The target was MprA, a response regulator from Geobacteraceae, and the sequence used may cover just one of its domains. The binding site combined its N-terminal segment, the end of a helix with the following loop and the start of a strand, and its C-terminal helix.

Target sequence: MSIVKVLLIEDNSDDEFLALRTLKKMGFFDVKVARDGREAINMLLGDESAGLPPQIDPPSFMLLDLRLPKLDGLEVLRKLRSSGRTSGVPVYVLTSSEDPHDKEVCKNLGVIAFLPKPLTVDVFQSVLQSSAG

Starting minibinder, 78 residues: MKEKLIKKLLEFLKENYEASFSFEEKNGKLYVIIEFANIKNKYPMEELLEKLLEDYKEDPKSFKKLKEIYKEAEEIEQ

This is the structural model for those sequences.
Amino acid sequence: MSIVKVLLIEDNSDDEFLALRTLKKMGFFDVKVARDGREAINMLLGDESAGLPPQIDPPSFMLLDLRLPKLDGLEVLRKLRSSGRTSGVPVYVLTSSEDPHDKEVCKNLGVIAFLPKPLTVDVFQSVLQSSAG
Amino acid sequence: MKEKLIKKLLEFLKENYEASFSFEEKNGKLYVIIEFANIKNKYPMEELLEKLLEDYKEDPKSFKKLKEIYKEAEEIEQ
């Protein structure tokens, strides 16, 4: 049984609501939310120093806001890419602006695309179709 | 019977979502196939209905319709 599972990593509740609404409209009904970078890492990788295992299986893809409290999105991405468990997970970055430095770092870390906020069906559909084909 | 159930759910999904929906039966269990932009997703029908019931809990007409579909789905899969 193949269930597409999504992880949304976003600290802003309005942006979270809008992204979830769009994902549901697109038929993605299994979405987990992490509201800071530490939570995302604990969910995906656990906490080795505390002996805690991962809380979820690696998702089919994730939407990552770079501007996160506690552990910022670039640090999240670096940790995920350096772990064999999560290094291959497709990542789309949610952004309200395009910082050229962040964009270059994300490209080097294998981010598939940058999605403007607020996330809309039309924009994500366009990105998904370009990636598939 | 299964065809009427599937049609009811498909009509609901078409009105409320932008993905493509189809159905598969395996070992007496019904699955909903969801496709958007060449991404294919598959849910057991009862699991998807449970998520829909939660989403529509504050919409009495939709909730009632979905509960009827859920009851029918359970009876067919027994």

In the starting complex, binder Y17, I34, Y43, L48, K51 and L52 gathered around target F29. Binder F36, A37 and I39 met target L128 on the C-terminal helix, while the binder's third strand ran beside the target's N-terminus. Target K24 and K25 supplied polar contacts. All the complexes described here were modeled, so both the structures and the binding outcomes are predictions rather than measurements.

## Round 1: L52->M

The L52->M variant was predicted to bind the target about as well as the starting design, which remained the running best. Leucine in the binder's second helix had rested against target F29, whereas methionine only grazed it. Elsewhere, binder K40 picked up a contact with target M1, and binder N16 lost its backbone hydrogen bond to target K25. These small shifts may have offset one another.

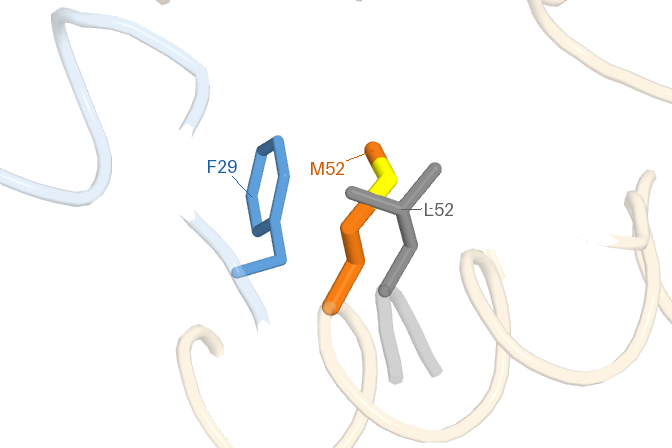
L52->M beside target F29, with the old side chain in gray, the new one in orange and the target in blue. Dashes in these pictures mark polar contacts in a single prediction; only those that persist from model to model count as bonds in the text.

## Round 2: Y43->N

Y43->N vs. the running best: much weaker predicted binding. Tyrosine on the binder's third strand had lain against target I3, F29 and D30 and hydrogen-bonded to the backbone of the latter two. With asparagine, the binder could not be placed reliably. A short amide can form hydrogen bonds too, but it probably lacked the reach and packing surface of the ring.

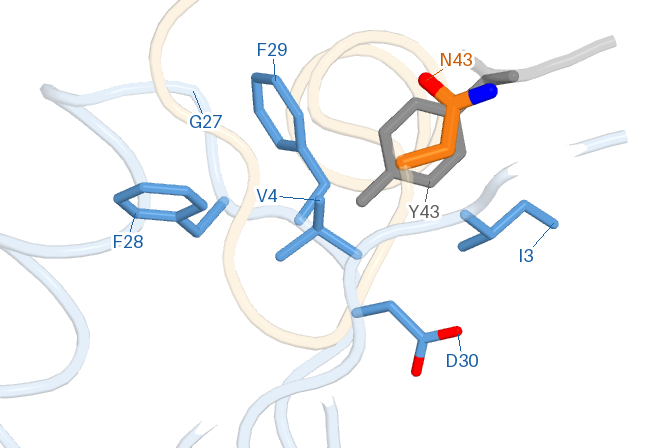
Y43->N overlaid on the earlier design's pose, near target I3, F29 and D30.

## Round 3: Y31->L

As far as predicted binding went, Y31->L was neutral, and it was not kept. Tyrosine on the binder's second strand had touched target M1, while leucine found no consistent partner. That particular contact with the tip of the target chain apparently contributed little.

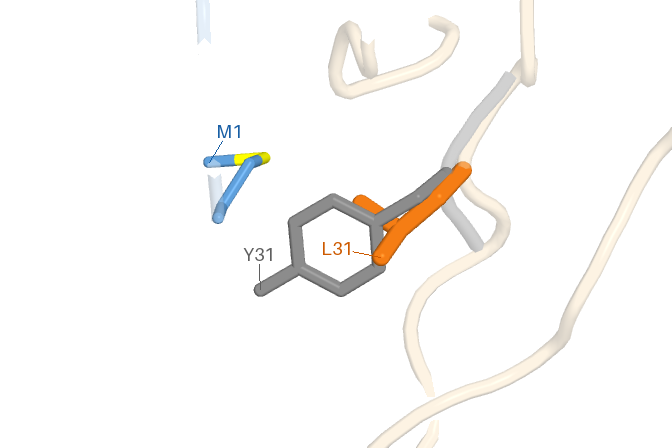
Y31->L shown with target M1.

## Round 4: E18->Y

The E18->Y variant bound the target better in the prediction and became the running best. Both residues at this binder loop position made a backbone-to-backbone hydrogen bond with target K25 and touched target V121. Tyrosine also packed against K25. A lysine has a long hydrocarbon stem beneath its charge, and covering that with a ring could explain the gain.

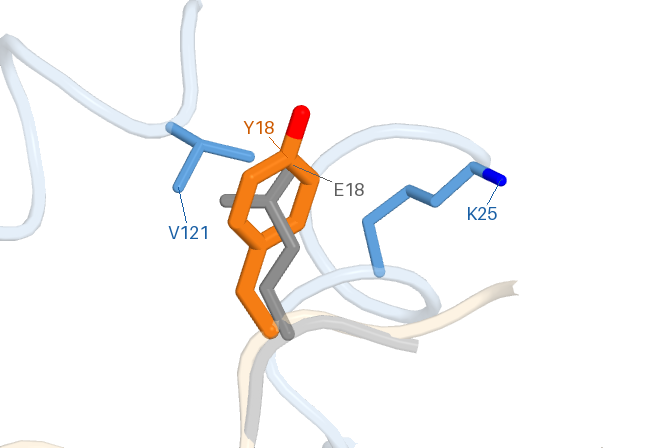
E18->Y with target K25 and V121.

## Round 5: P44->Y

Against the running best, P44->Y was computed to be weaker and was dropped. Proline in the binder's third strand had sat against target M1, but the larger tyrosine made no lasting contact with the target. Proline also restricts the backbone, so the cost may have come from local shape as well as lost packing.

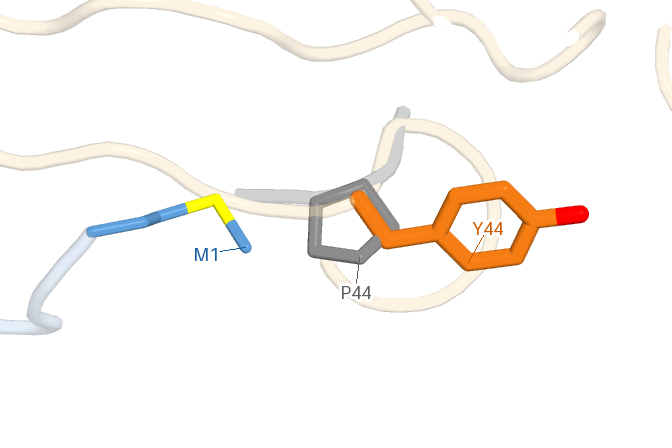
P44->Y shown with target M1.

## Round 6: L48->I

For modeled binding, L48->I was severely detrimental. Leucine in the binder's second helix had pressed against target F29, and the isoleucine variant had no dependable binding arrangement. The two are isomers, but isoleucine branches next to the backbone and suits helices less well. This suggested that shape mattered here beyond simple hydrophobicity.

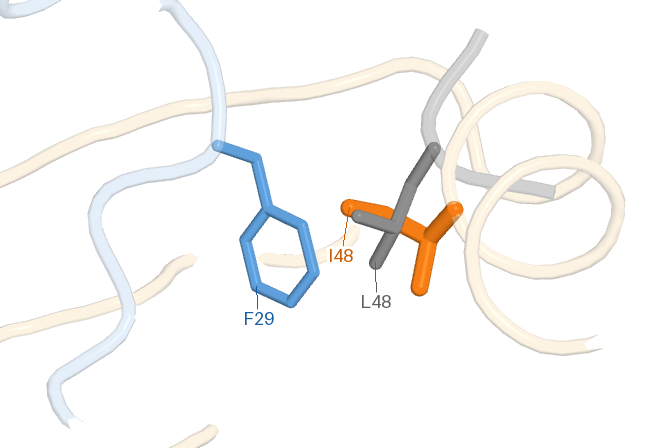
L48->I shown with target F29.

## Round 7: E47->L

The E47->L variant was predicted to bind far better, so L47 joined Y18 in the running best. This position in the second helix only brushed target I3, both before and after. The new contacts appeared elsewhere: binder F36 packed against target F28, and binder K51 formed a salt bridge with target D30.

One possibility is that glutamate, a helical turn away from K51, had competed for that lysine or disfavored the approach of the acidic D30. The direct contacts of position 47 did not explain so large a gain.

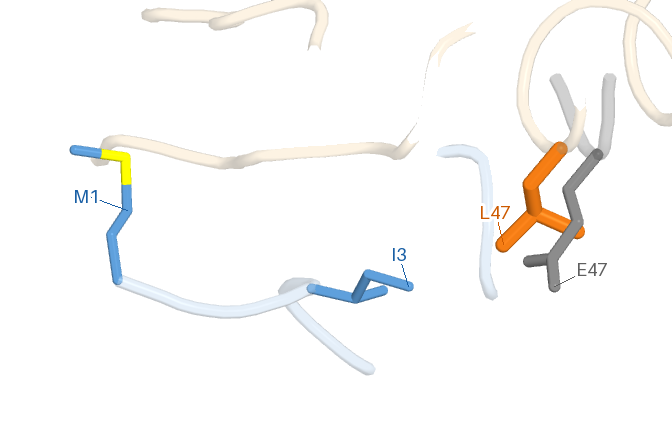
E47->L with target M1 and I3.

## Round 8: L48->M

L48->M vs. the running best: far weaker in the model. Methionine still lay against target F29, but the salt bridge from binder K51 to target D30 disappeared. A flexible, unbranched chain may have seated the helix less well than leucine did, even while touching the same partner. Leucine stayed.

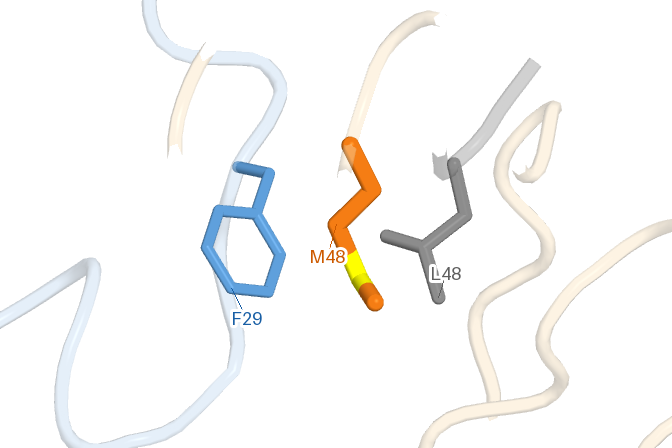
L48->M beside target F29.

## Round 9: Y18->E

As far as predicted binding went, the reversal Y18->E was strongly detrimental in this design. Glutamate retained the backbone hydrogen bond with target K25 and the contact with target V121, but it gave up the packing on K25 and put a negative charge near target D122.

Binder F36 also lost target F28, binder I39 lost target V4, and the bridge from binder K51 to target D30 opened, although binder Y43 gained a hydrogen bond to the backbone of target F29. Charge repulsion and a generally looser fit could both have contributed.

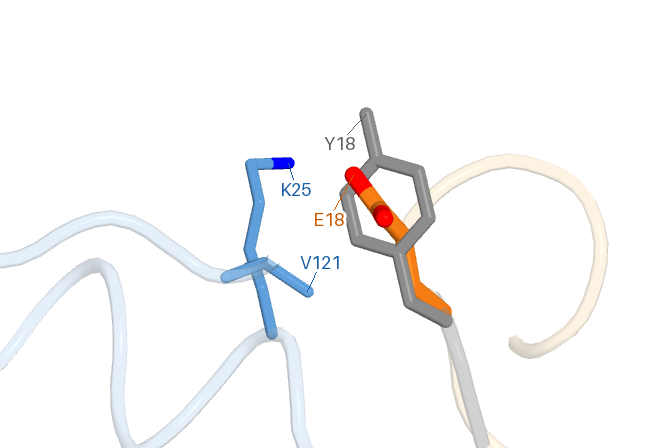
Y18->E with target K25 and V121.

## Round 10: L48->I

The L48->I variant, this time carrying L47, was again expected to bind far worse. Where leucine had packed against target F29, isoleucine left the binder without a trustworthy placement. The favorable change next door evidently did not make this position more tolerant.

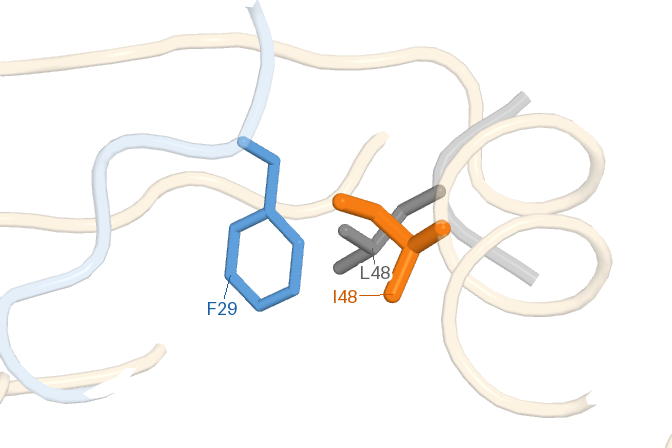
L48->I and target F29.

## Round 11: K42->D

Compared with the running best, K42->D gave weaker predicted binding. Like lysine, aspartate on the third strand touched target M1, and it added a backbone-to-backbone hydrogen bond with target S2. Binder Y43 also gained a bond to the backbone of target F29, but binder K51 lost its salt bridge to target D30. The added hydrogen bonds apparently did not repay the loss of that bridge or of lysine's length and charge.

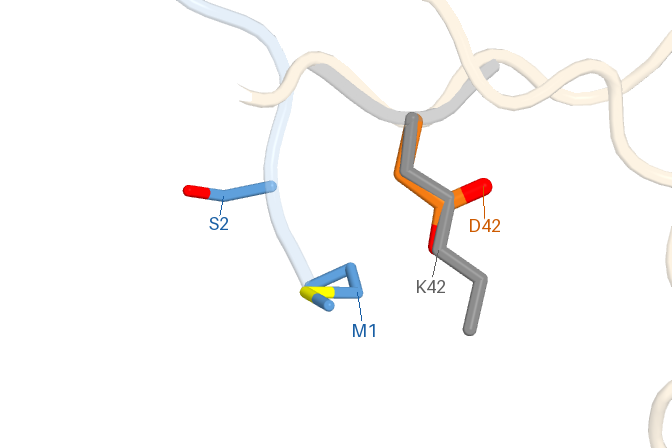
K42->D with target M1 and S2.

## Round 12: A37->F

For computed binding, A37->F was detrimental. Alanine in this binder loop had touched target L128, and phenylalanine extended the contact to Q129 and A132 on the same helix. However, neighboring binder F36 lost its contact with target F28. The bulky ring may have shifted the loop, trading useful packing for less valuable contacts at the rim.

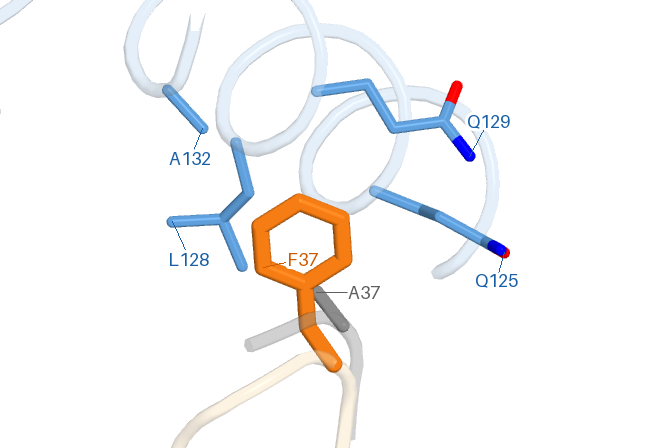
A37->F with target Q125, L128, Q129 and A132.

## Round 13: K42->N

The K42->N variant bound much worse, according to the prediction. Lysine had rested on target M1, and asparagine yielded no reliable complex to inspect. Together with the aspartate result, this suggested a preference for a long or positively charged side chain. The contacts did not explain why asparagine cost more than aspartate.

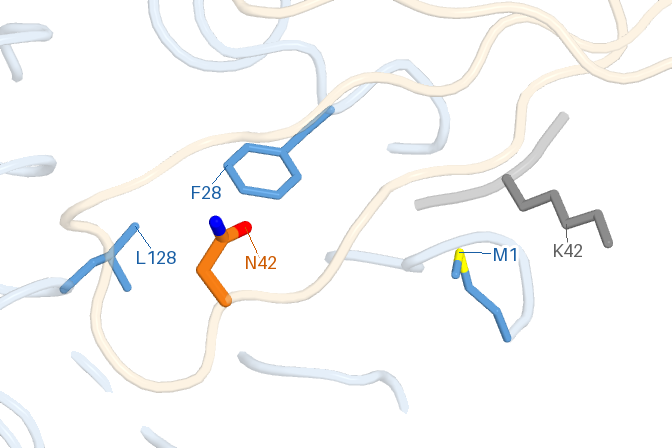
K42->N overlaid on the earlier design's pose, with target M1, F28 and L128.

## Round 14: Y18->N

Y18->N vs. the running best: weaker, as modeled. Asparagine preserved the backbone bond with target K25 and the contact with target V121, but not the packing against K25. Binder I39 lost target V4 and binder K51 lost its bridge to target D30, while binder Y43 gained a bond to the backbone of target F29. Since an uncharged replacement also fell short, tyrosine probably offered more than the mere absence of a negative charge.

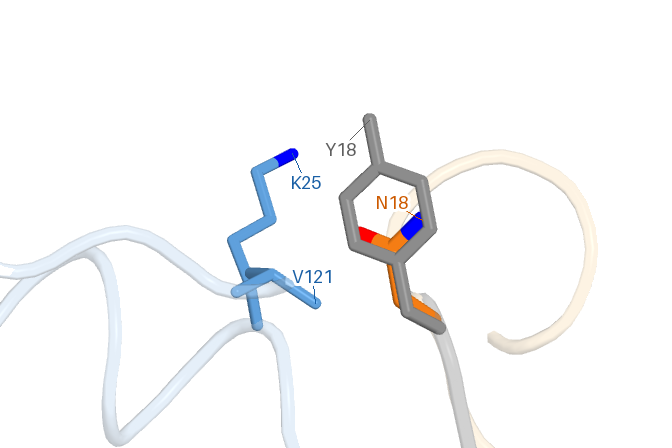
Y18->N with target K25 and V121.

## Round 15: D55->Y

In terms of predicted binding, D55->Y was highly detrimental. Aspartate in the binder's second helix had lain against target K24 and formed a salt bridge with it. The tyrosine variant could not be positioned with confidence. Removing the complementary charge was a likely cause, though the ring's bulk could also have interfered.

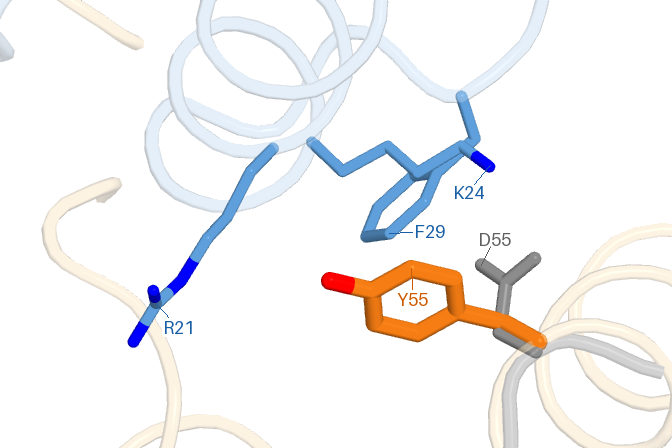
D55->Y with target R21, K24 and F29.

## Round 16: L48->W

The L48->W variant was computed to bind the target far worse. No convincing arrangement replaced the one in which leucine met target F29, and tryptophan was plausibly too large for the space. Isoleucine, methionine and tryptophan had now all fared badly, pointing to a need for leucine's particular shape.

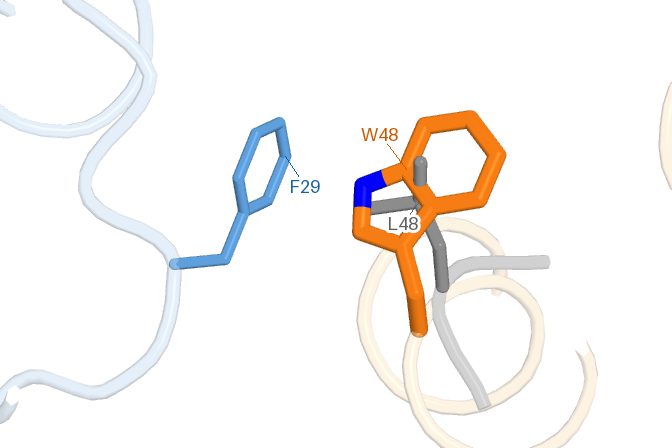
L48->W shown with target F29.

## Round 17: N41->Q

Against the running best, N41->Q was predicted to be stronger, and it was carried forward with Y18 and L47. Asparagine on the third strand had hydrogen-bonded to the backbone of target V4 and G27 and touched target I3 and V4. Glutamine kept those bonds and the V4 packing, but lost I3.

Binder I39 also lost target V4, binder Y43 stopped packing against target F29, and binder K51 lost its salt bridge to target D30. The extra methylene may have allowed better hydrogen-bond geometry, but the contacts alone did not account for the improvement.

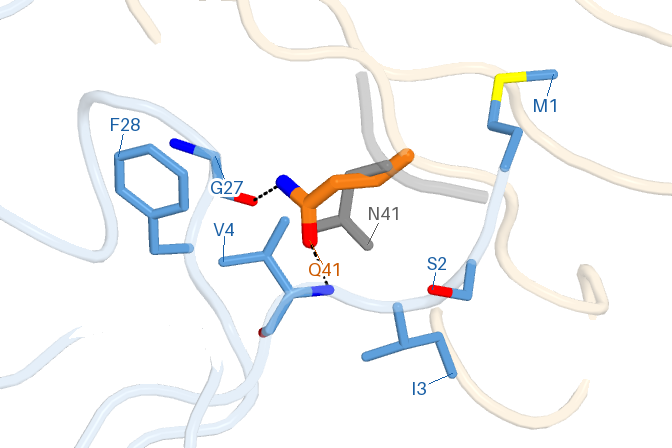
N41->Q among target residues including I3, V4 and G27.

## Round 18: Y18->E

As far as modeled binding went, Y18->E was neutral with Q41 present, and the running best kept its tyrosine. Glutamate again held the backbone bond with target K25 and the contact with target V121 while losing the packing on K25. Binder F36 lost target F28, but binder A19 added a backbone-to-backbone bond with target K25, and binder K51 touched target D30.

Unlike in round 9, no close approach to target D122 appeared, and there was no K51 salt bridge to lose. Those differences may explain why the same change had such different effects in the two designs.

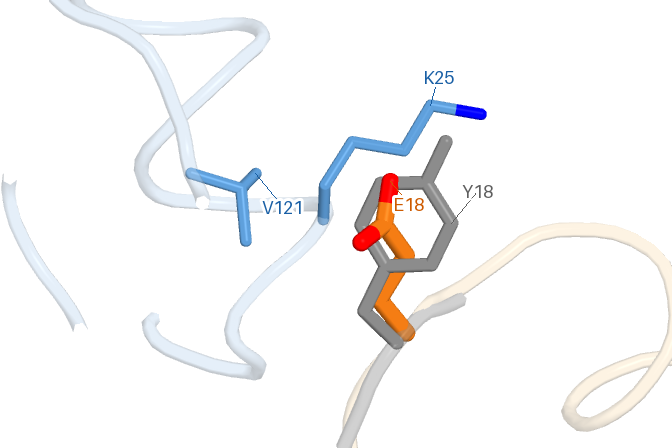
Y18->E beside target K25 and V121.

## Round 19: K65->I

The K65->I variant was predicted to bind about equally well and was not adopted. Neither residue, located in the binder's third helix, made a persistent contact with the target, which probably explains why swapping a charge for a hydrophobe mattered so little.

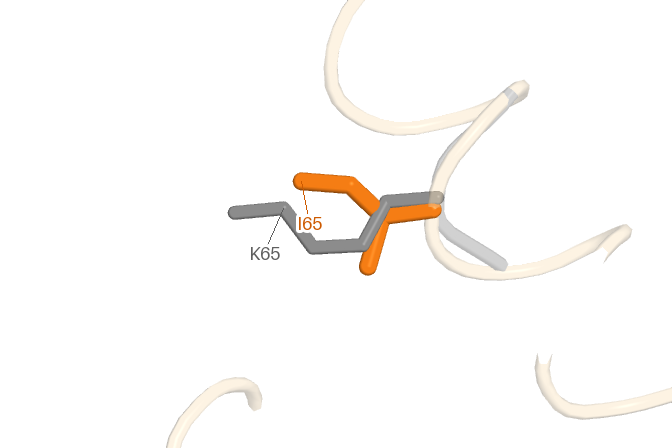
K65->I, with no target residue near enough to be drawn.

## What the predictions favored

The best design overall combined E18->Y, E47->L and N41->Q. It had a confidently modeled interface and was predicted to bind far better than the start.

Final sequence: MKEKLIKKLLEFLKENYYASFSFEEKNGKLYVIIEFANIKQKYPMELLLEKLLEDYKEDPKSFKKLKEIYKEAEEIEQ

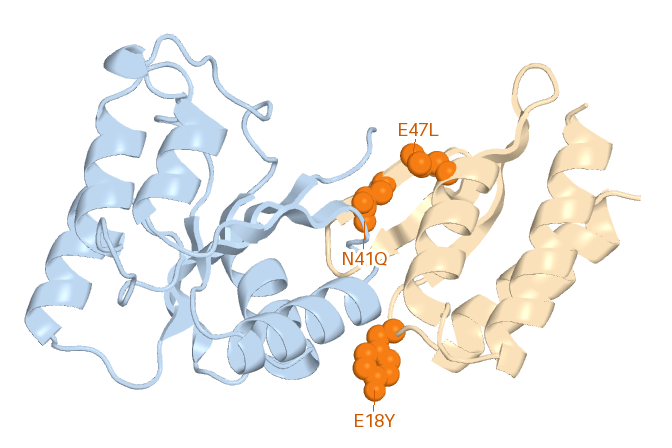
The whole final complex, with the target in pale blue, the binder in pale orange and the side chains changed by E18->Y, N41->Q and E47->L as orange spheres.

The predictions favored a closely fitted hydrophobic surround for target F29, with leucine at binder position 48 and some latitude at 52. On the same helix, they favored aspartate at 55 opposite target K24, and leucine over glutamate at 47. Along the target's N-terminus, the preferred binder residues were glutamine at 41 to bond with the target backbone, lysine at 42 against target M1, tyrosine at 43 spanning target I3 and D30, and proline at 44.

Tyrosine at binder position 18 suited target K25 and V121, although its advantage over glutamate disappeared once Q41 was present. Binder F36 and I39 covered target F28 and L128 in the final model but were never varied, and between them alanine at 37 was preferred to phenylalanine.

The predictions argued against reshaping binder L48, shortening 42 or 43, and putting aromatic rings at 37, 44 or 55. They also gave no reason to chase contacts for their own sake: A37->F reached more of the target with weaker predicted binding, while N41->Q shed contacts and was predicted to bind better.